Student: The target is a Rap1a immunity protein domain-containing protein from Pseudomonas: MASAANYATCLLDKLPGVENQAATTAAVVMCEADYPGGMAKVPQGDSRGVFASYRSGSECTLEKSRDTRFVRAVQLISSACHRLYDQPQPPTRKPDLFDEFNIKP

The starting minibinder is: VDLRSFKSPHALRLFLLLLRRFRDVLREGESVEVFRAVARELRKKKSPAVKQAARAFVEFVDEYERRYGQ

Tutor: Every structure and outcome we discuss is a computational prediction, not a measurement.

Student: What does L42V do to the binder?

Tutor: L42, in helix 2, rests against target V29 and M30. The variant ranks far worse than the starting design, our template, and the model cannot place it reliably. Valine is shorter and less suited to a helix, so it may fail to reach that hydrophobic patch.

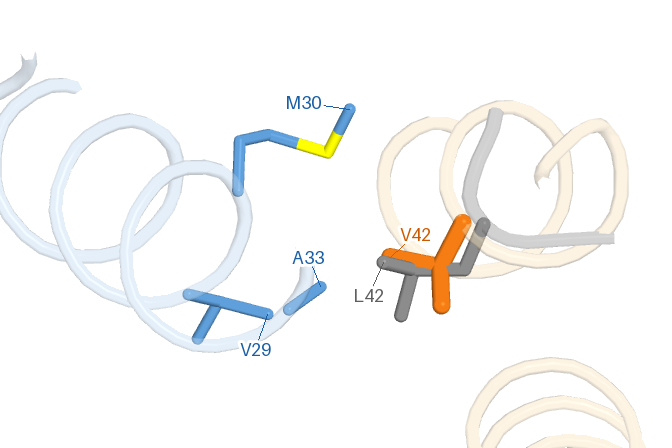
L42V laid onto the template's pose near target V29, M30 and A33, with the old side chain gray, the new one orange and target residues blue. The close-ups each come from a single predicted structure, whose polar contacts are dashed; the text counts only contacts that most of the models share.

Student: What about L17A/E28S/E41Q?

Tutor: In helix 1, L17 touches target V29 and E32, and E28 hydrogen-bonds to target Q21. E41, in helix 2, lies against target M30. This variant is far less likely to bind, by the model, and its position is uncertain. Lost hydrophobic surface or a lost hydrogen bond could matter, but the changes cannot be separated.

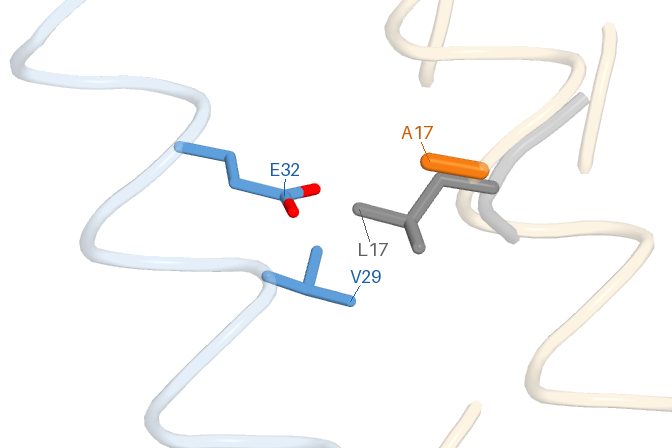
L17A beside target V29 and E32.

Student: And E28M alone?

Tutor: E28 both leans on target Q21 and hydrogen-bonds to it. The variant ranks worse, with no dependable binding arrangement. Methionine has similar length but is a poor hydrogen-bond partner, which suggests that glutamate's polar tip matters.

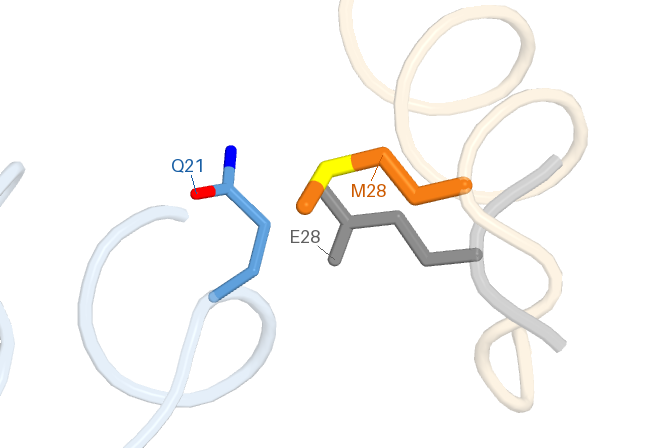
E28M beside target Q21.

Student: How does E41V fare?

Tutor: The template's E41 lies along target M30. With valine, the design is less likely to bind, by the model, and cannot be placed with confidence. A hydrophobic residue might seem to suit methionine, but valine branches close to the backbone and may sit awkwardly in helix 2.

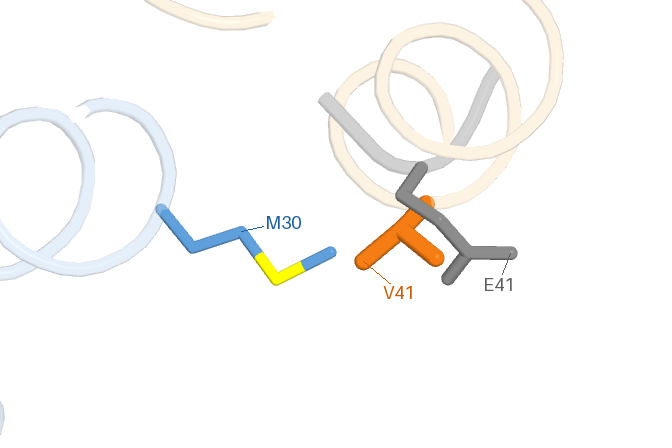
E41V beside target M30.

Student: What happens with V25Y?

Tutor: V25, in helix 1, only grazes target Q21. The variant ranks far worse, and no trustworthy arrangement emerges. Tyrosine's ring may need more room than this position offers.

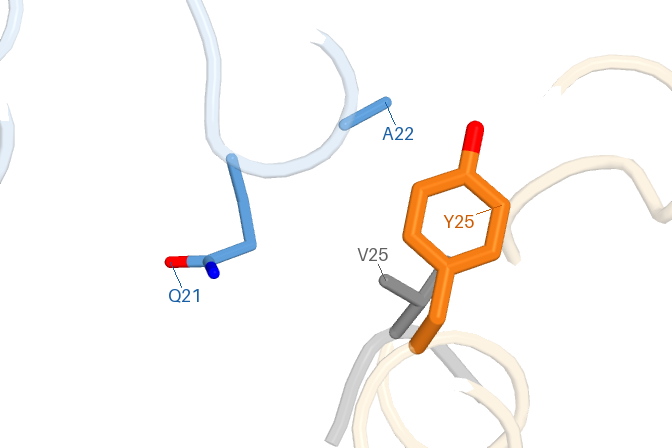
V25Y near target Q21 and A22.

Student: What about R20Q/R21F/D24E?

Tutor: All are in helix 1. R20 has no lasting target contact, R21 touches target T25 but lies near the like-charged target R72, and D24 brushes target Q21. This variant ranks better and becomes the template.

F21 covers target A22, T25 and A26. E24 reaches target Q21, A22 and T25, hydrogen-bonding to T25, while Q20 just skims that threonine. Binder E28 gains hydrogen bonds to the backbone of target Q21 and A22, though binder E30, V34 and F35 lose contacts. Relieved repulsion, a ring over small side chains and glutamate's longer reach could all help, but none is tested alone.

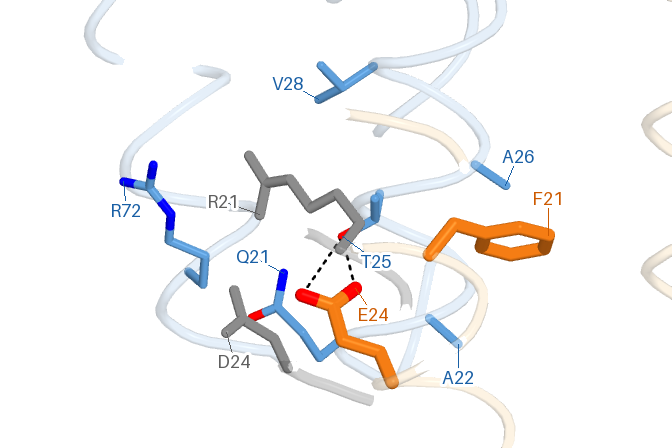
R21F and D24E with target Q21, A22, T25, A26, V28 and R72.

Student: On that template, what does V25I do?

Tutor: V25 now makes only glancing contact with target A22. Isoleucine ranks worse. It reaches target Q21, but binder F21 trades target A22 and A26 for V28, and binder E24 loses target Q21. Despite some new contacts from helix 2, the added bulk seems to disturb its neighbours, in keeping with the tyrosine result.

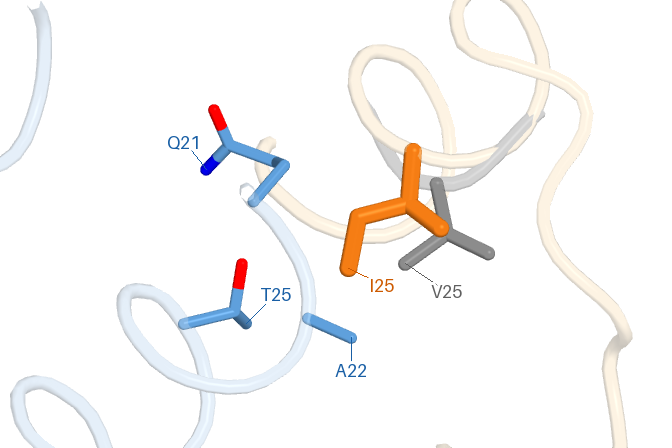
V25I near target Q21, A22 and T25, with the old binder laid onto the new pose.

Student: And L17F?

Tutor: L17 sits against target E32. By the model, the variant is less likely to bind. The ring adds contact with target V28, but binder E24 no longer rests on target T25, and binder E28 loses its hydrogen bonds to the target backbone. A local gain may cost a better fit farther along the helix.

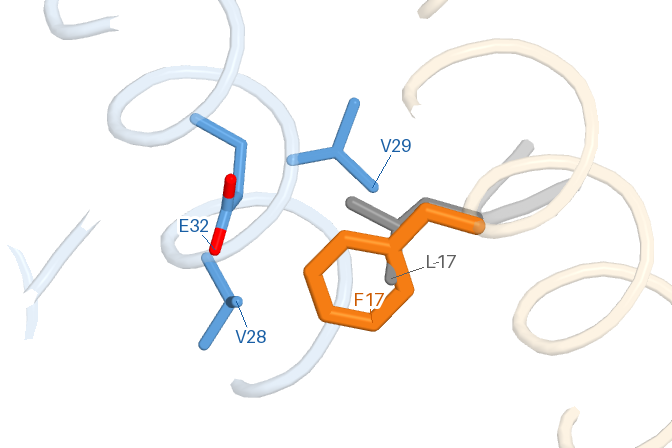
L17F with target V28, V29 and E32.

Student: How about L14F?

Tutor: L14, in helix 1, nestles against target V29, E32 and A33. This one ranks far worse. Phenylalanine touches the same residues, but binder H10 loses target A33 and its hydrogen bond to the backbone of target E32, and binder F21 loses target A22. The larger side chain probably props the helix away.

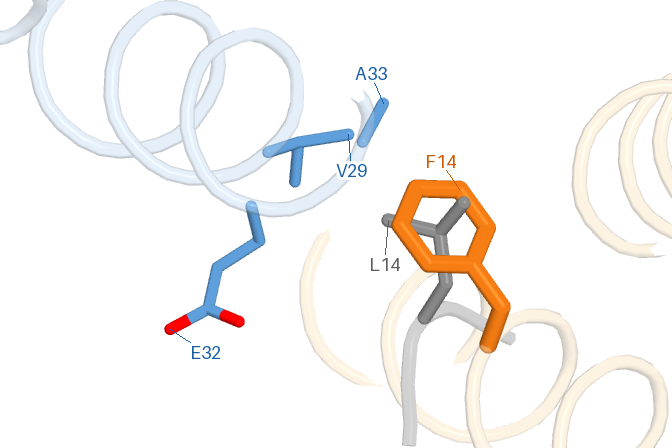
L14F with target V29, E32 and A33.

Student: What comes of E28D/S47G/V50L?

Tutor: E28 contacts target N20, Q21 and A22, hydrogen-bonding to the backbone of Q21 and A22. S47, in a loop, has no steady partner on the target, and V50, in helix 3, touches target A33. The variant is far less likely to bind, by the model, which finds no reliable placement. Aspartate may fall short of the backbone, but a looser loop or crowding by leucine could also be responsible.

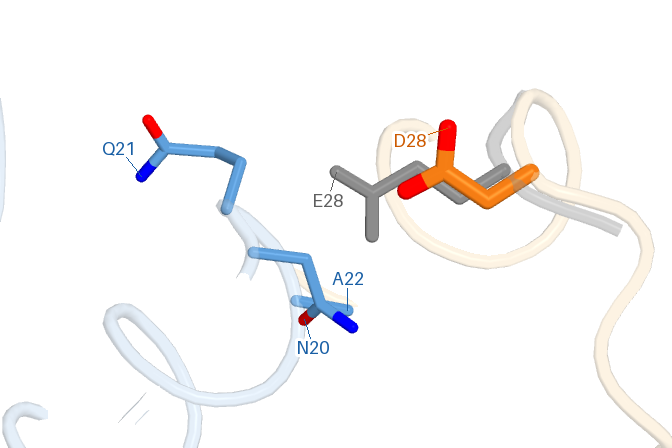
E28D laid onto the template's pose, near target N20, Q21 and A22.

Student: What does L17H do?

Tutor: It replaces the leucine lying against target E32, and it ranks worse. Histidine keeps that contact, but binder E24 again slips off target T25, and binder E28 loses its hydrogen bond to the backbone of target A22. As with phenylalanine, a flat ring seems to seat the helix less well than leucine.

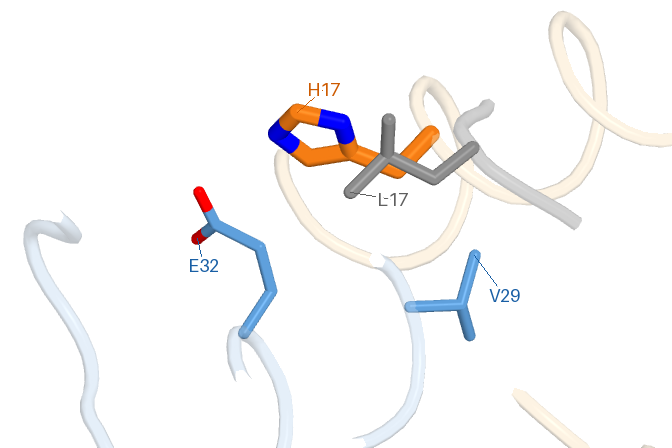
L17H with target V29 and E32.

Student: And E30Q?

Tutor: Binder E30, in the loop after helix 1, lightly brushes target N20. The variant is more likely to bind, by the model, and takes over as the template. Q30 hydrogen-bonds to target N20. Its amide can donate as well as accept a hydrogen bond, which may suit asparagine, and removing a charge near binder E28 could also help.

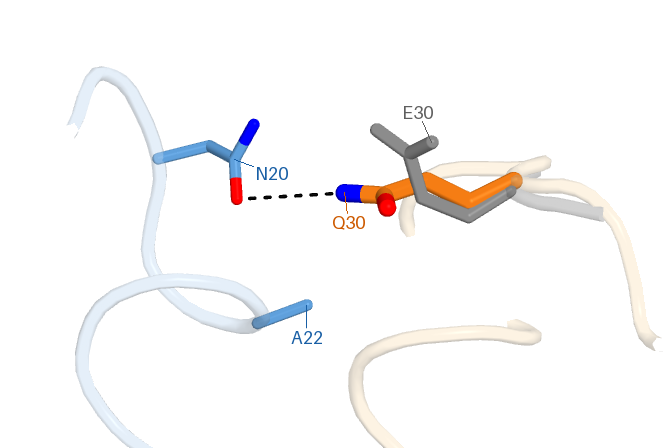
E30Q near target N20 and A22.

Student: What about L17F/E28W/Q30T?

Tutor: Here L17 touches target V28 and E32, E28 grips the backbone of target Q21 and A22, and Q30 bonds to target N20. The combination ranks far worse, and the binder shifts on the target.

F17 adds target V29, W28 lies against target Q21 and R72 without the backbone bonds, and T30 has no lasting contact. Binder E24 gains a salt bridge to target R72, but binder F21 leaves target A22 and A26. The lost hydrogen bonds plausibly matter, though no one change can be singled out.

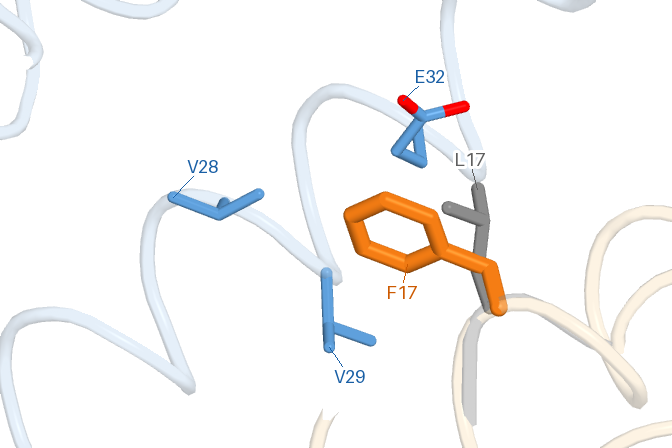
L17F with target V28, V29 and E32, the old binder laid onto the new pose.

Student: How does E41A compare?

Tutor: E41 still lies against target M30. The variant ranks about the same, so the template stays. Alanine keeps the contact, suggesting that neither charge nor length is essential. Valine's poorer result, though on an earlier template, may reflect its branching, since alanine fits helices readily.

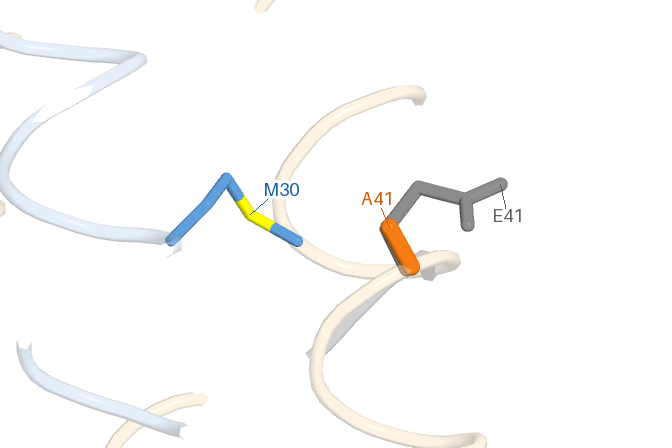
E41A beside target M30.

Student: What does F57M do?

Tutor: F57, in helix 3, has no consistent contact with the target. This variant ranks better and is the new template. M57 makes no steady contact either, while binder L14 loses target V29 and E32, and binder Q30 loses its bond to target N20. The contacts do not explain the gain; perhaps the binder's own helices settle together differently.

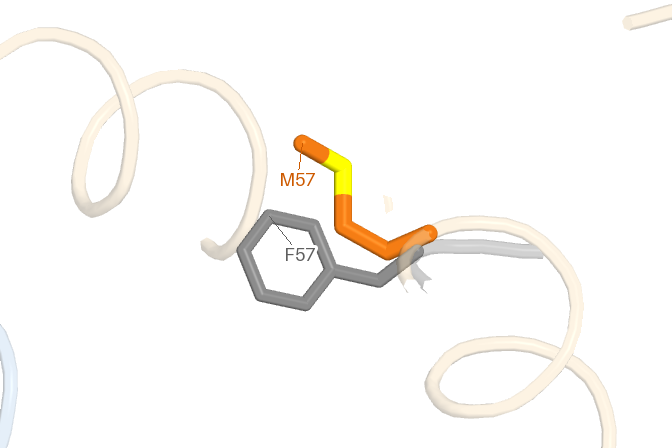
F57M, with no target residue close enough to be drawn.

Student: And V25M/V38F/R43F?

Tutor: V25 grazes target A22. In helix 2, V38 skims target A26, V29 and M30, and R43 has no regular target contact. The model makes this variant less likely to bind. F38 presses more fully on the same patch, while M25 still only grazes and F43 stays clear. Some contacts appear elsewhere, but binder H10, E28 and E41 lose their packing against target A33, Q21 and M30, respectively. Added bulk may unsettle the fit, though which change does so is unclear.

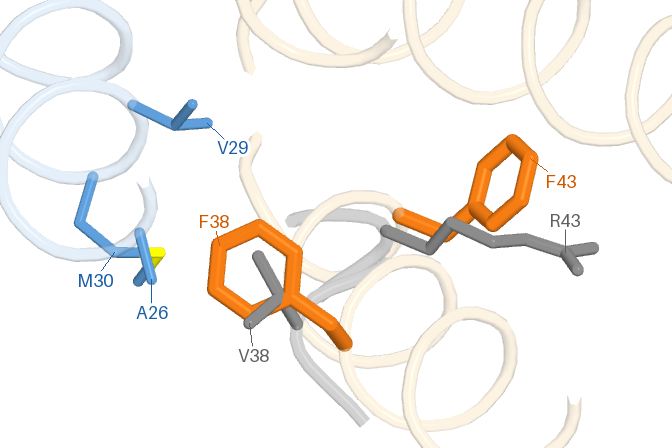
V38F and R43F with target A26, V29 and M30.

Student: What about A49S?

Tutor: A49, in helix 3, has no steady contact with the target. The ranking is essentially unchanged, and the template is kept. Serine finds no partner either, so a small polar group seems to matter little here.

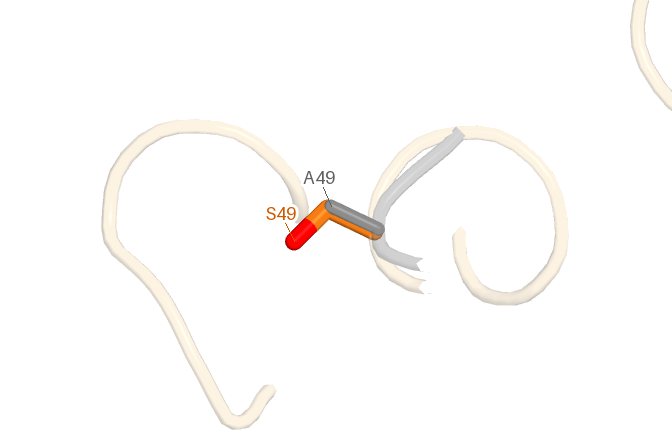
A49S, with no target residue near enough to be drawn.

Student: How does H10E/Q20H/E24Q fare?

Tutor: H10 hydrogen-bonds to the backbone of target E32 and touches target A33 and P36. Q20 skims target T25, while E24 contacts target Q21, A22 and T25 and hydrogen-bonds to T25. The variant is far less likely to bind, by the model.

E10 keeps only target P36, Q24 keeps only target Q21, and H20 still just skims T25. A charged glutamate cannot donate a hydrogen bond as histidine can, and it may be repelled by target E32. Both ends of helix 1 lose contacts, so the cause may be shared.

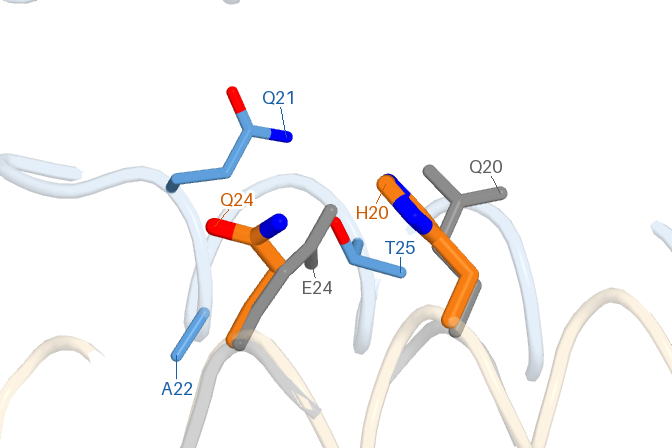
E24Q and Q20H with target Q21, A22 and T25.

Student: Which design is best overall?

Tutor: The one carrying R20Q/R21F/D24E/E30Q/F57M. It ranks far better than the start, and its interface is predicted with confidence.

Its sequence is: VDLRSFKSPHALRLFLLLLQFFREVLREGQSVEVFRAVARELRKKKSPAVKQAARAMVEFVDEYERRYGQ

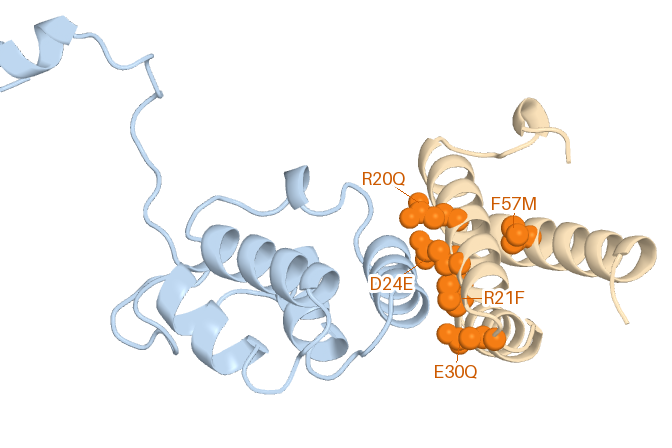
The whole final complex, target pale blue and binder pale orange, with side chains that differ from the start as orange spheres.

Student: So what does this target want from a binder?

Tutor: The predictions favor a close hydrophobic fit along the target's helix, with polar anchors at each end. At one end, binder E24 hydrogen-bonds to target T25, and binder E28 to the backbone of target Q21 and A22. At the other, binder H10 bonds to the backbone of target E32, while binder R13 and K45 form salt bridges with target E32 and D34.

Between them, binder F21 covers target A22, T25 and A26, though its benefit is seen only alongside R20Q and D24E. Binder L14, L17, L18, L42 and V50 lie against target V29, M30, E32 and A33. The model also prefers glutamine at binder position 30 and methionine at 57, although neither holds a steady target contact in the final design. Position 41 tolerates alanine, and 49 serine.

In the binder, the predictions argue against rings at 14 or 17, residues bulkier than valine at 25, valine at 41 or 42, and giving up the glutamate at 28. An added contact seems of little use when it pulls the anchors out of place.